The target is a DUF3783 domain-containing protein from Eubacteriales, and the sequence used here may be just one domain of it.

Target sequence: MALVLYHVEDAAKEKQLSALCRELHLTARRLTNADRDRAVAALCGEKVNANVQKAPAGYKLPEVLIFSGFAGEMLDVFLAAYKKAGIAPIPLKAVHTEYNNKWSLYTLCEELRREHAAMLLRGSFGK

Its site combines helical residues, including Leu75, Asp76, Leu79 and the stretch from Glu111 to Arg122, with strand residues Phe67, Lys93 and Val95 and loop residues Thr97, Tyr99 and Trp103. The binder is a 72-residue minibinder that meets this surface mainly through helices 1, 2 and 5.

Starting binder: SEEDEEFVREQFRMFGEKSRTFRDFLRSENKDIIDEIFRRGGDPFENFLALSPSDRRKVVKAVKRKADLQDV

Structure prediction before any mutation:
């Protein structure tokens, strides 16, 4: 089953995102700061036995989307629909893979943050 | 095409060594090909160019899909 895990800070944005997922027959699952130390696989409903890196005290999740169980063109369809719906962007996005199964949500978000920062730096130098 | 090759070159330069999420996404689509590209002791872009035309197209597709994730 295709699953969209999300953390957003705005109630209106959450409502828009939930409505989009419902329209596309996708399951949306809300993430909160309580999830920061959980393994990505566990958040996706899979059995996992892993010691994960824990977030520092006071860590607050960034806005993030995680896609699990997406096959074929489903991700492309979701991204196009997201843009068409006019929902404010969420730059940190990941696909659940066998390679991030045992990462904590914290670790995943920080890697995505590093990746996004590198993209923004490219934009500065590319001008 | 030359345009696609330049795009892959820039993506590998920006993210290839620095981003686990970049490499892991590519691996999730084409594990053996991507492991060959990022083998130790080699230049990822040169390894990409050495691939068959079919394998190069798979890599271009995966890199473009990863970039689309970042573009929203």
């Amino acid at each position: 089953m295709a699953l969209v895990l999300y953390h957003v800070e705005d109630a209106a944005k959450e409502k828009q995102l939930s409505a989009l997922c419902r329209e596309l027959h996708l399951t949306a699952r809300r993430l909160t700061n309580a999830d920061r130390d959980r393994a990505v696989a566990a958040l996706c409903g899979e059995k996992v036995n892993a010691n994960v890196q824990k977030a520092p005290a006071g860590y607050k999740l960034p806005e993030v989307l995680i896609f699990s169980g997406f096959a074929g063109e489903m991700l492309d369809v979701f991204l196009a629909a997201y843009k068409k719906a006019g929902i404010a962007p969420i730059p940190l996005k990941a696909v659940h893979t066998e390679y991030n199964n045992k990462w904590s949500l914290y670790t995943l978000c920080e890697e995505l943050r590093r990746e996004h920062a590198a993209m923004l730096l490219r934009g500065s130098f590319g001008k | 095409s030359e345009e696609d090759e330049e795009f892959v070159r820039e993506q590998f330069r920006m993210f290839g060594e620095k981003s686990r999420t970049f490499r892991d996404f590519l691996r999730s689509e084409n594990k053996d090909i991507i492991d060959e590209i990022f083998r130790r002791g080699g230049d990822p872009f040169e390894n990409f160019l050495a691939l068959s035309p079919s394998d190069r197209r798979k890599v271009v597709k995966a890199v473009k899909r990863k970039a689309d994730l970042q573009d929203v």

All structures and binding outcomes here are computed, not measured. Each variant makes one swap in the binder and is compared with the incumbent, the best design so far.

Arg20Leu ranks about level with the starting design. In helix 2, the arginine lies against the target's Trp103, and leucine keeps that contact while adding Glu111. Binder Asp24 also gains hydrogen bonds to the target's Thr97 and Asn100. These additions bring no net benefit, and Arg20 stays.

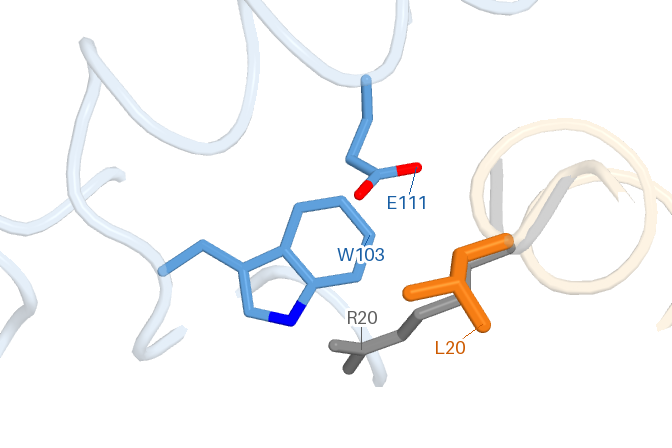
Arg20Leu beside target Trp103 and Glu111, with the old side chain in gray, the new one in orange and target residues in blue. Each close-up shows one of several predicted models, with close polar atoms joined by dashes; some don't hold up in repeat predictions, and the text doesn't count them.

Leu69Ile leaves the ranking essentially unchanged. This helix 5 leucine touches the target's Phe67, Leu75 and Lys93, with a backbone hydrogen bond to Lys93. Isoleucine gives up Phe67 and that bond but reaches Leu79, and binder Asp68 no longer sits near the like-charged target Asp76. Gains and losses may cancel, and leucine is kept.

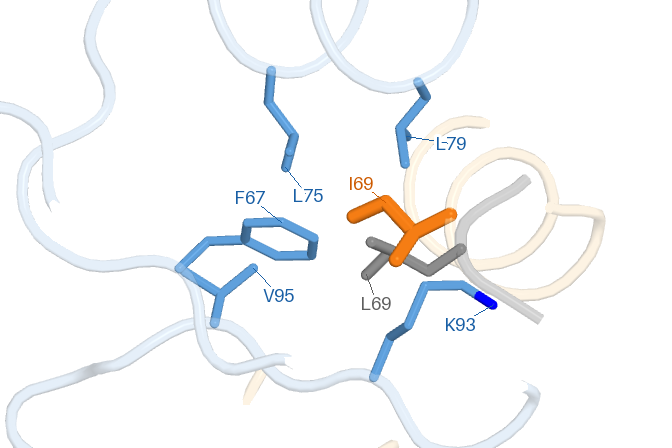
Leu69Ile with target Phe67, Leu75, Leu79, Lys93 and Val95.

Phe25Tyr ranks better and becomes the incumbent. Either ring rests on the target's Val95 from helix 2, and the added hydroxyl shows no hydrogen bond to the target. The differences are in helix 5, where binder Arg65 now touches target Gly72 and hydrogen-bonds to its backbone, and Leu69 reaches target Leu79. The benefit may therefore come from a small shift in how the binder sits.

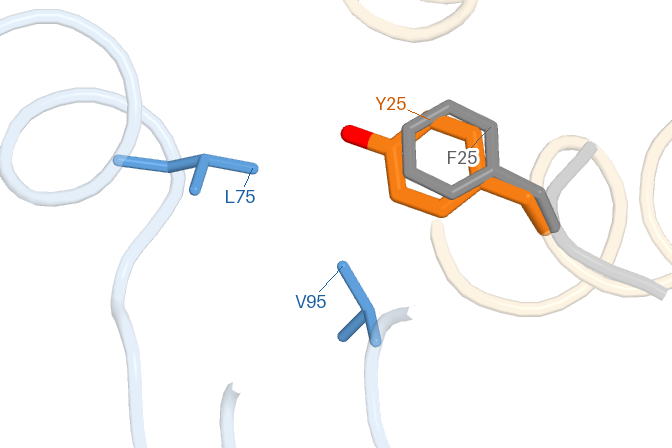
Phe25Tyr with target Leu75 and Val95.

Tyr25Trp scores on a par with the incumbent. The larger ring extends beyond Val95 to the target's Phe67, Leu75, Lys93 and Ala94. Despite some new contacts nearby, binder Asp24 and Ser28 lose their packing on target Tyr99 and Thr97, respectively, and Arg65 loses its bond to Gly72. Tryptophan seems to fit at its neighbors' expense, so Tyr25 remains.

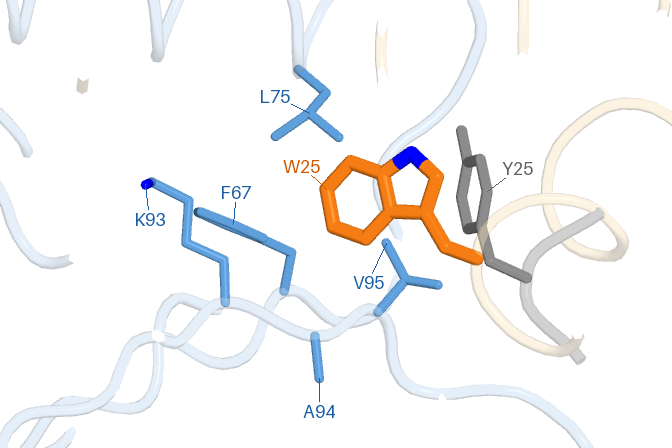
Tyr25Trp with target Phe67, Leu75, Lys93, Ala94 and Val95.

Asp24Trp ranks far worse. The aspartate in helix 2 sits against the target's Tyr99, whereas the tryptophan variant cannot be placed on the target reliably. A bulky ring may be too much beside this loop, but there are no trustworthy new contacts to confirm that.

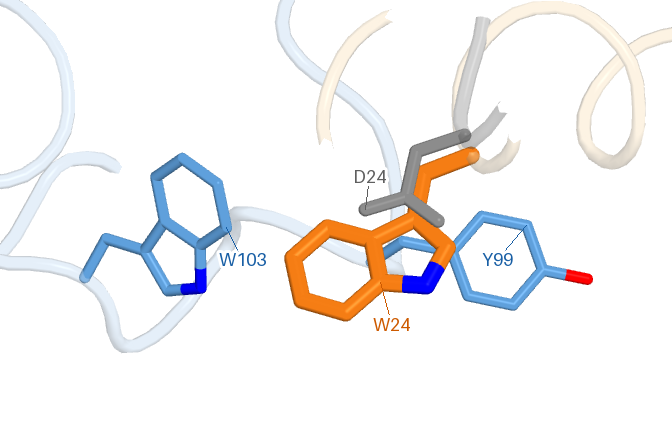
Asp24Trp with target Tyr99 and Trp103.

Met14Ile scores above the incumbent and replaces it. From helix 1, methionine touches only the target's Arg122, while isoleucine also meets Ala118. A compact, branched hydrophobic side chain plausibly sits more snugly against the small alanine, and it has less flexibility to lose on binding.

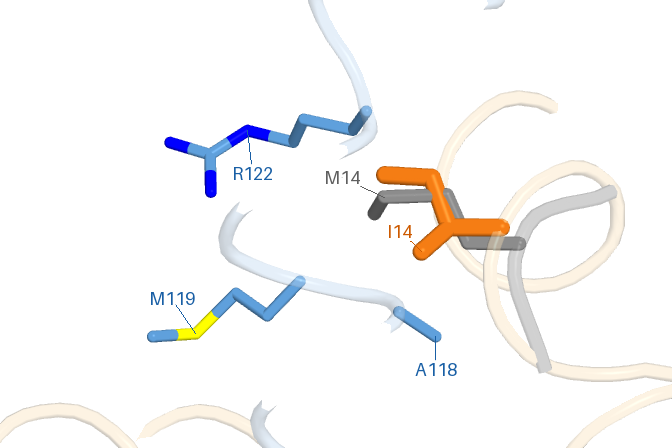
Met14Ile with target Ala118, Met119 and Arg122.

With Ser28Lys, the design ranks worse. The helix 2 serine lies against the target's Thr97 and Tyr99, and lysine trades Tyr99 for Val95. Further away, binder Arg65 comes off target Leu75, and Val72 loses its packing and backbone hydrogen bond with target Lys93. The long, charged side chain appears to disturb the fit well beyond its own position, so serine stays.

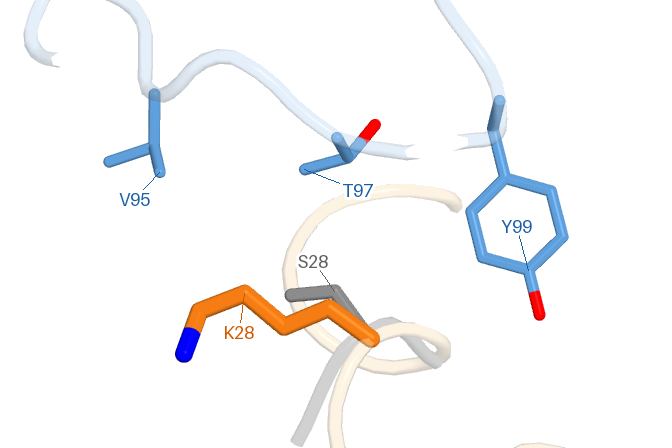
Ser28Lys with target Val95, Thr97 and Tyr99.

Thr21Met makes no real difference to the ranking. Threonine, in helix 2, nestles against the target's Trp103 and Leu112 and hydrogen-bonds to Glu115. Methionine forfeits that bond but adds Leu108 and Glu111, while binder Leu69 and Val72 stop packing against target Lys93. The extra nonpolar contact may just repay those losses, and Thr21 is retained.

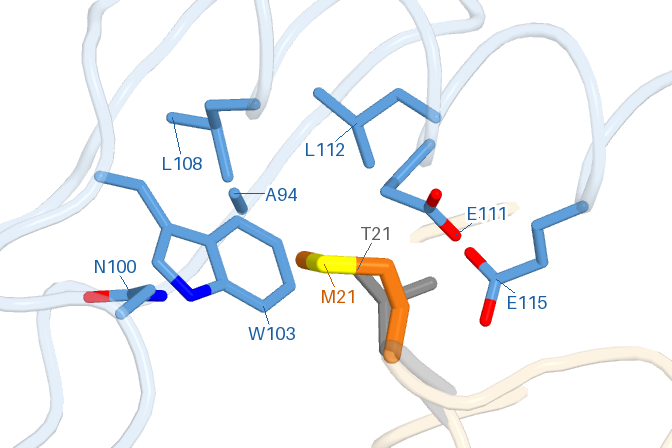
Thr21Met with target Ala94, Asn100, Trp103, Leu108, Glu111, Leu112 and Glu115.

Phe22Asn scores below the incumbent. Both residues hydrogen-bond to the target's Glu115 through the backbone, so the direct contact is unchanged. However, binder Phe15 loses its packing on target Ala118, and Ser19 its packing on Glu115. The phenylalanine ring may brace helices 1 and 2 from within the binder, a job a small polar residue would do poorly.

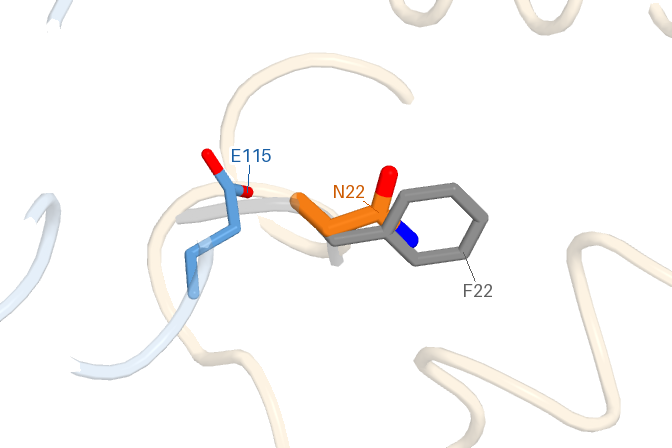
Phe22Asn with target Glu115.

Thr21Arg ranks far below the incumbent. Threonine's contacts with the target's Trp103, Leu112 and Glu115 give way to a complex too uncertain to interpret. Since the long but neutral methionine is tolerated here, the likely problem is forcing a bulky charged group into a largely hydrophobic spot, even with glutamates nearby.

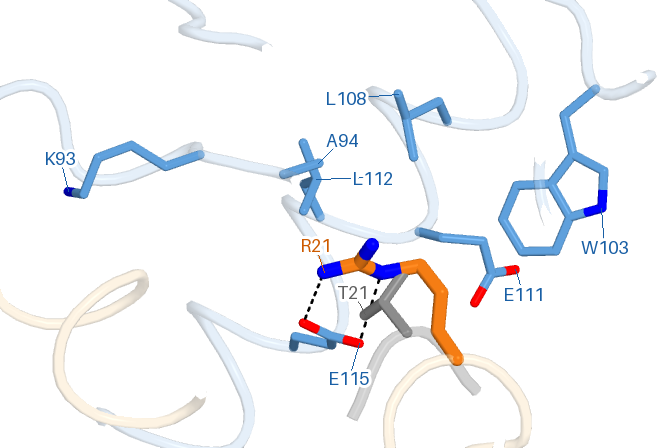
Thr21Arg with target Lys93, Ala94, Trp103, Leu108, Glu111, Leu112 and Glu115.

Arg27Tyr comes out ranking worse. Old and new side chains both lean on the target's Tyr99 from helix 2, and binder Gln70 even gains packing on target Glu115, so the contacts do not explain the drop. Arginine can pair its positive charge with an aromatic face, which may be what is lost.

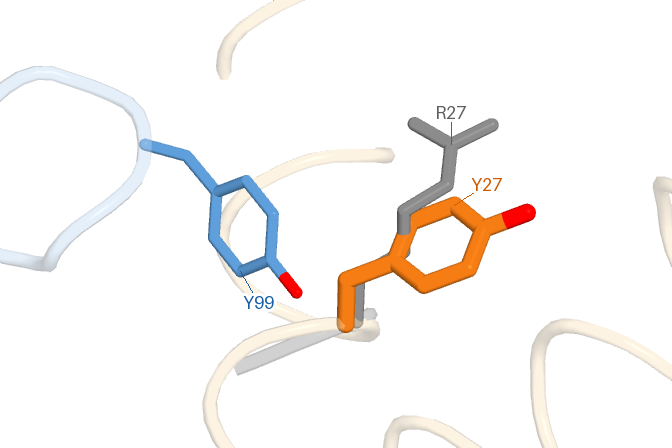
Arg27Tyr with target Tyr99.

Phe15Met also scores below the incumbent. The helix 1 ring spans the target's Glu115, Ala118 and Met119, and methionine misses Ala118. New contacts from binder Ile14 to Met119 and from Gln70 to Glu115 do not compensate. A broad, rigid ring probably covers this face of the target helix better than a thin, flexible chain.

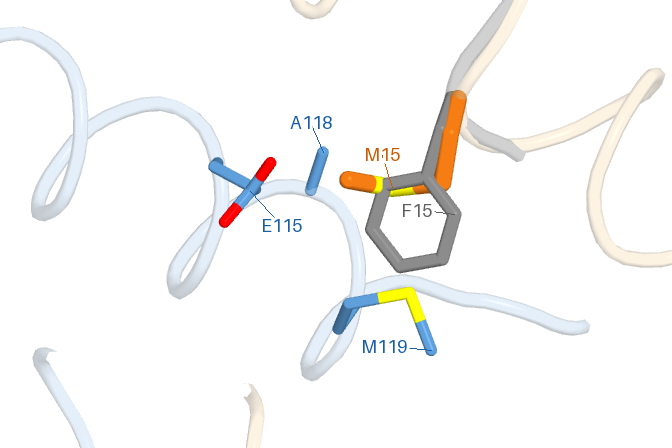
Phe15Met with target Glu115, Ala118 and Met119.

Leu69Asn ranks worse. In the incumbent, leucine touches the target's Phe67, Leu75, Leu79 and Lys93, while asparagine keeps only Leu79 and the backbone bond to Lys93. Binder Arg65 also leaves target Leu75, and a new salt bridge from binder Arg20 to target Glu111 is not enough to offset the losses. A polar amide seems poorly suited to this greasy patch.

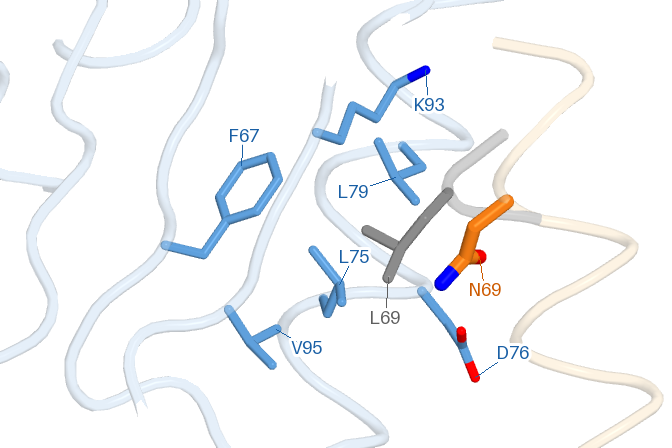
Leu69Asn with target Phe67, Leu75, Asp76, Leu79, Lys93 and Val95.

Leu69Tyr scores below the incumbent too. Tyrosine retains the target's Leu75, Leu79 and Lys93, backbone bond included, but exchanges Phe67 for Val95, and binder Arg65 again loses Leu75. Plenty of contact remains, which suggests that shape matters here as well as hydrophobicity.

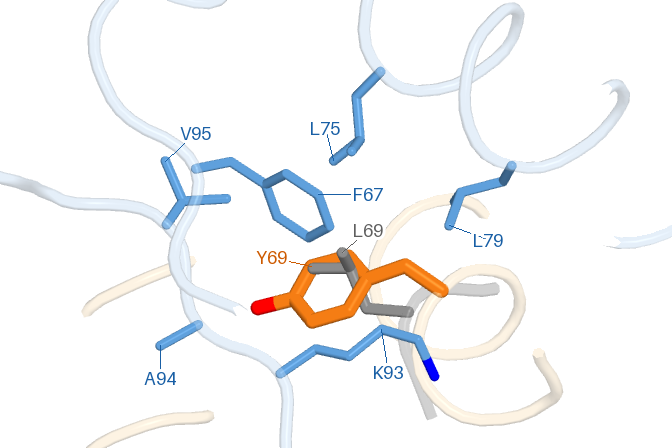
Leu69Tyr with target Phe67, Leu75, Leu79, Lys93, Ala94 and Val95.

For Leu69Val, the ranking is again worse. The shorter side chain only grazes the target residues that leucine packs against, and binder Arg65 loses Leu75, although binder Asp71 gains a salt bridge to target Lys83. Given that isoleucine held level earlier, the patch appears to need an aliphatic side chain of about leucine's size.

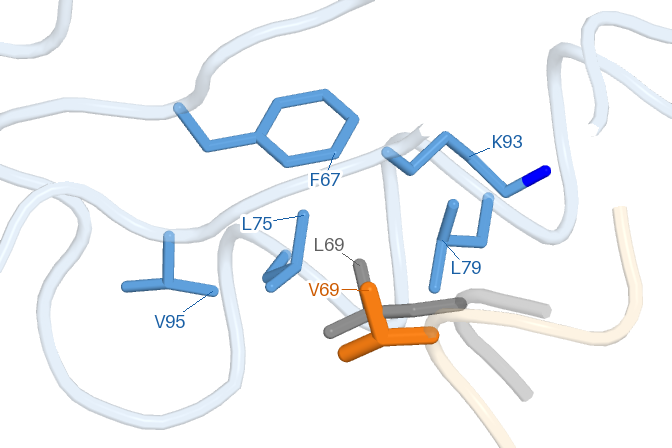
Leu69Val with target Phe67, Leu75, Leu79, Lys93 and Val95.

Asp68Asn ranks better and takes over as the incumbent. The helix 5 aspartate sits close to the target's Asp76, putting like charges together. Asparagine has nearly the same shape without the charge, and it settles against target Leu79. Relief of repulsion probably contributes, though the position 69 variants that also lose this close approach show that separating the charges does not guarantee a gain.

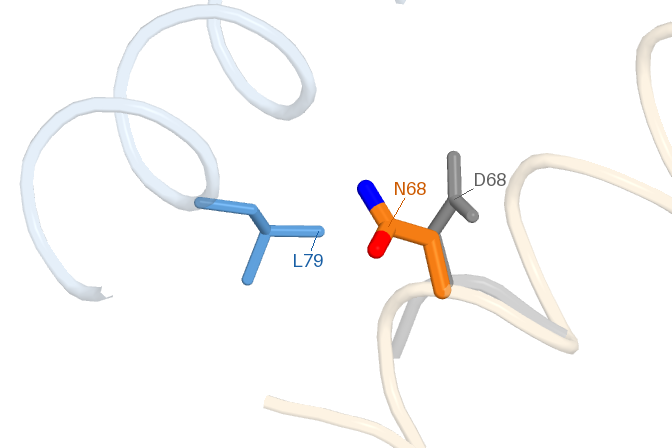
Asp68Asn with target Leu79.

The best design overall carries Met14Ile/Phe25Tyr/Asp68Asn. It ranks far better than the starting design, and its interface is predicted with confidence.

Final binder: SEEDEEFVREQFRIFGEKSRTFRDYLRSENKDIIDEIFRRGGDPFENFLALSPSDRRKVVKAVKRKANLQDV

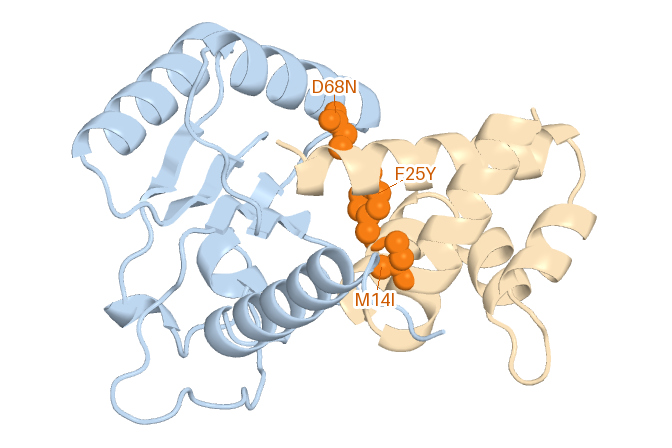
The final complex, with the target in pale blue, the binder in pale orange and side chains that differ from the start as orange spheres.

Against this target, the predictions favor well-fitted hydrophobic side chains around a polar anchor. That anchor is the target's Glu115, which receives hydrogen bonds from binder Ser19, Thr21, Gln70 and the Phe22 backbone, plus a salt bridge from Lys66. Along the same target helix, Ala118, Met119 and Arg122 are best served by isoleucine at binder position 14 and phenylalanine at 15, with Phe22 probably supporting them. The target's Phe67, Leu75 and Leu79 patch calls for leucine or isoleucine at 69, and Val95 for tyrosine or tryptophan at 25. Position 21 suits an uncharged threonine or methionine, and near target Asp76 the preferred arrangement is a neutral residue at 68 alongside the Arg65 salt bridge.

The predictions argue against a charged arginine at 21, a polar, aromatic or undersized residue at 69, and large side chains at 24 and 28 beside the target's Thr97 and Tyr99, where Arg27 is also worth keeping. Extra contacts from one side chain seem to help only when the rest of the interface stays in place.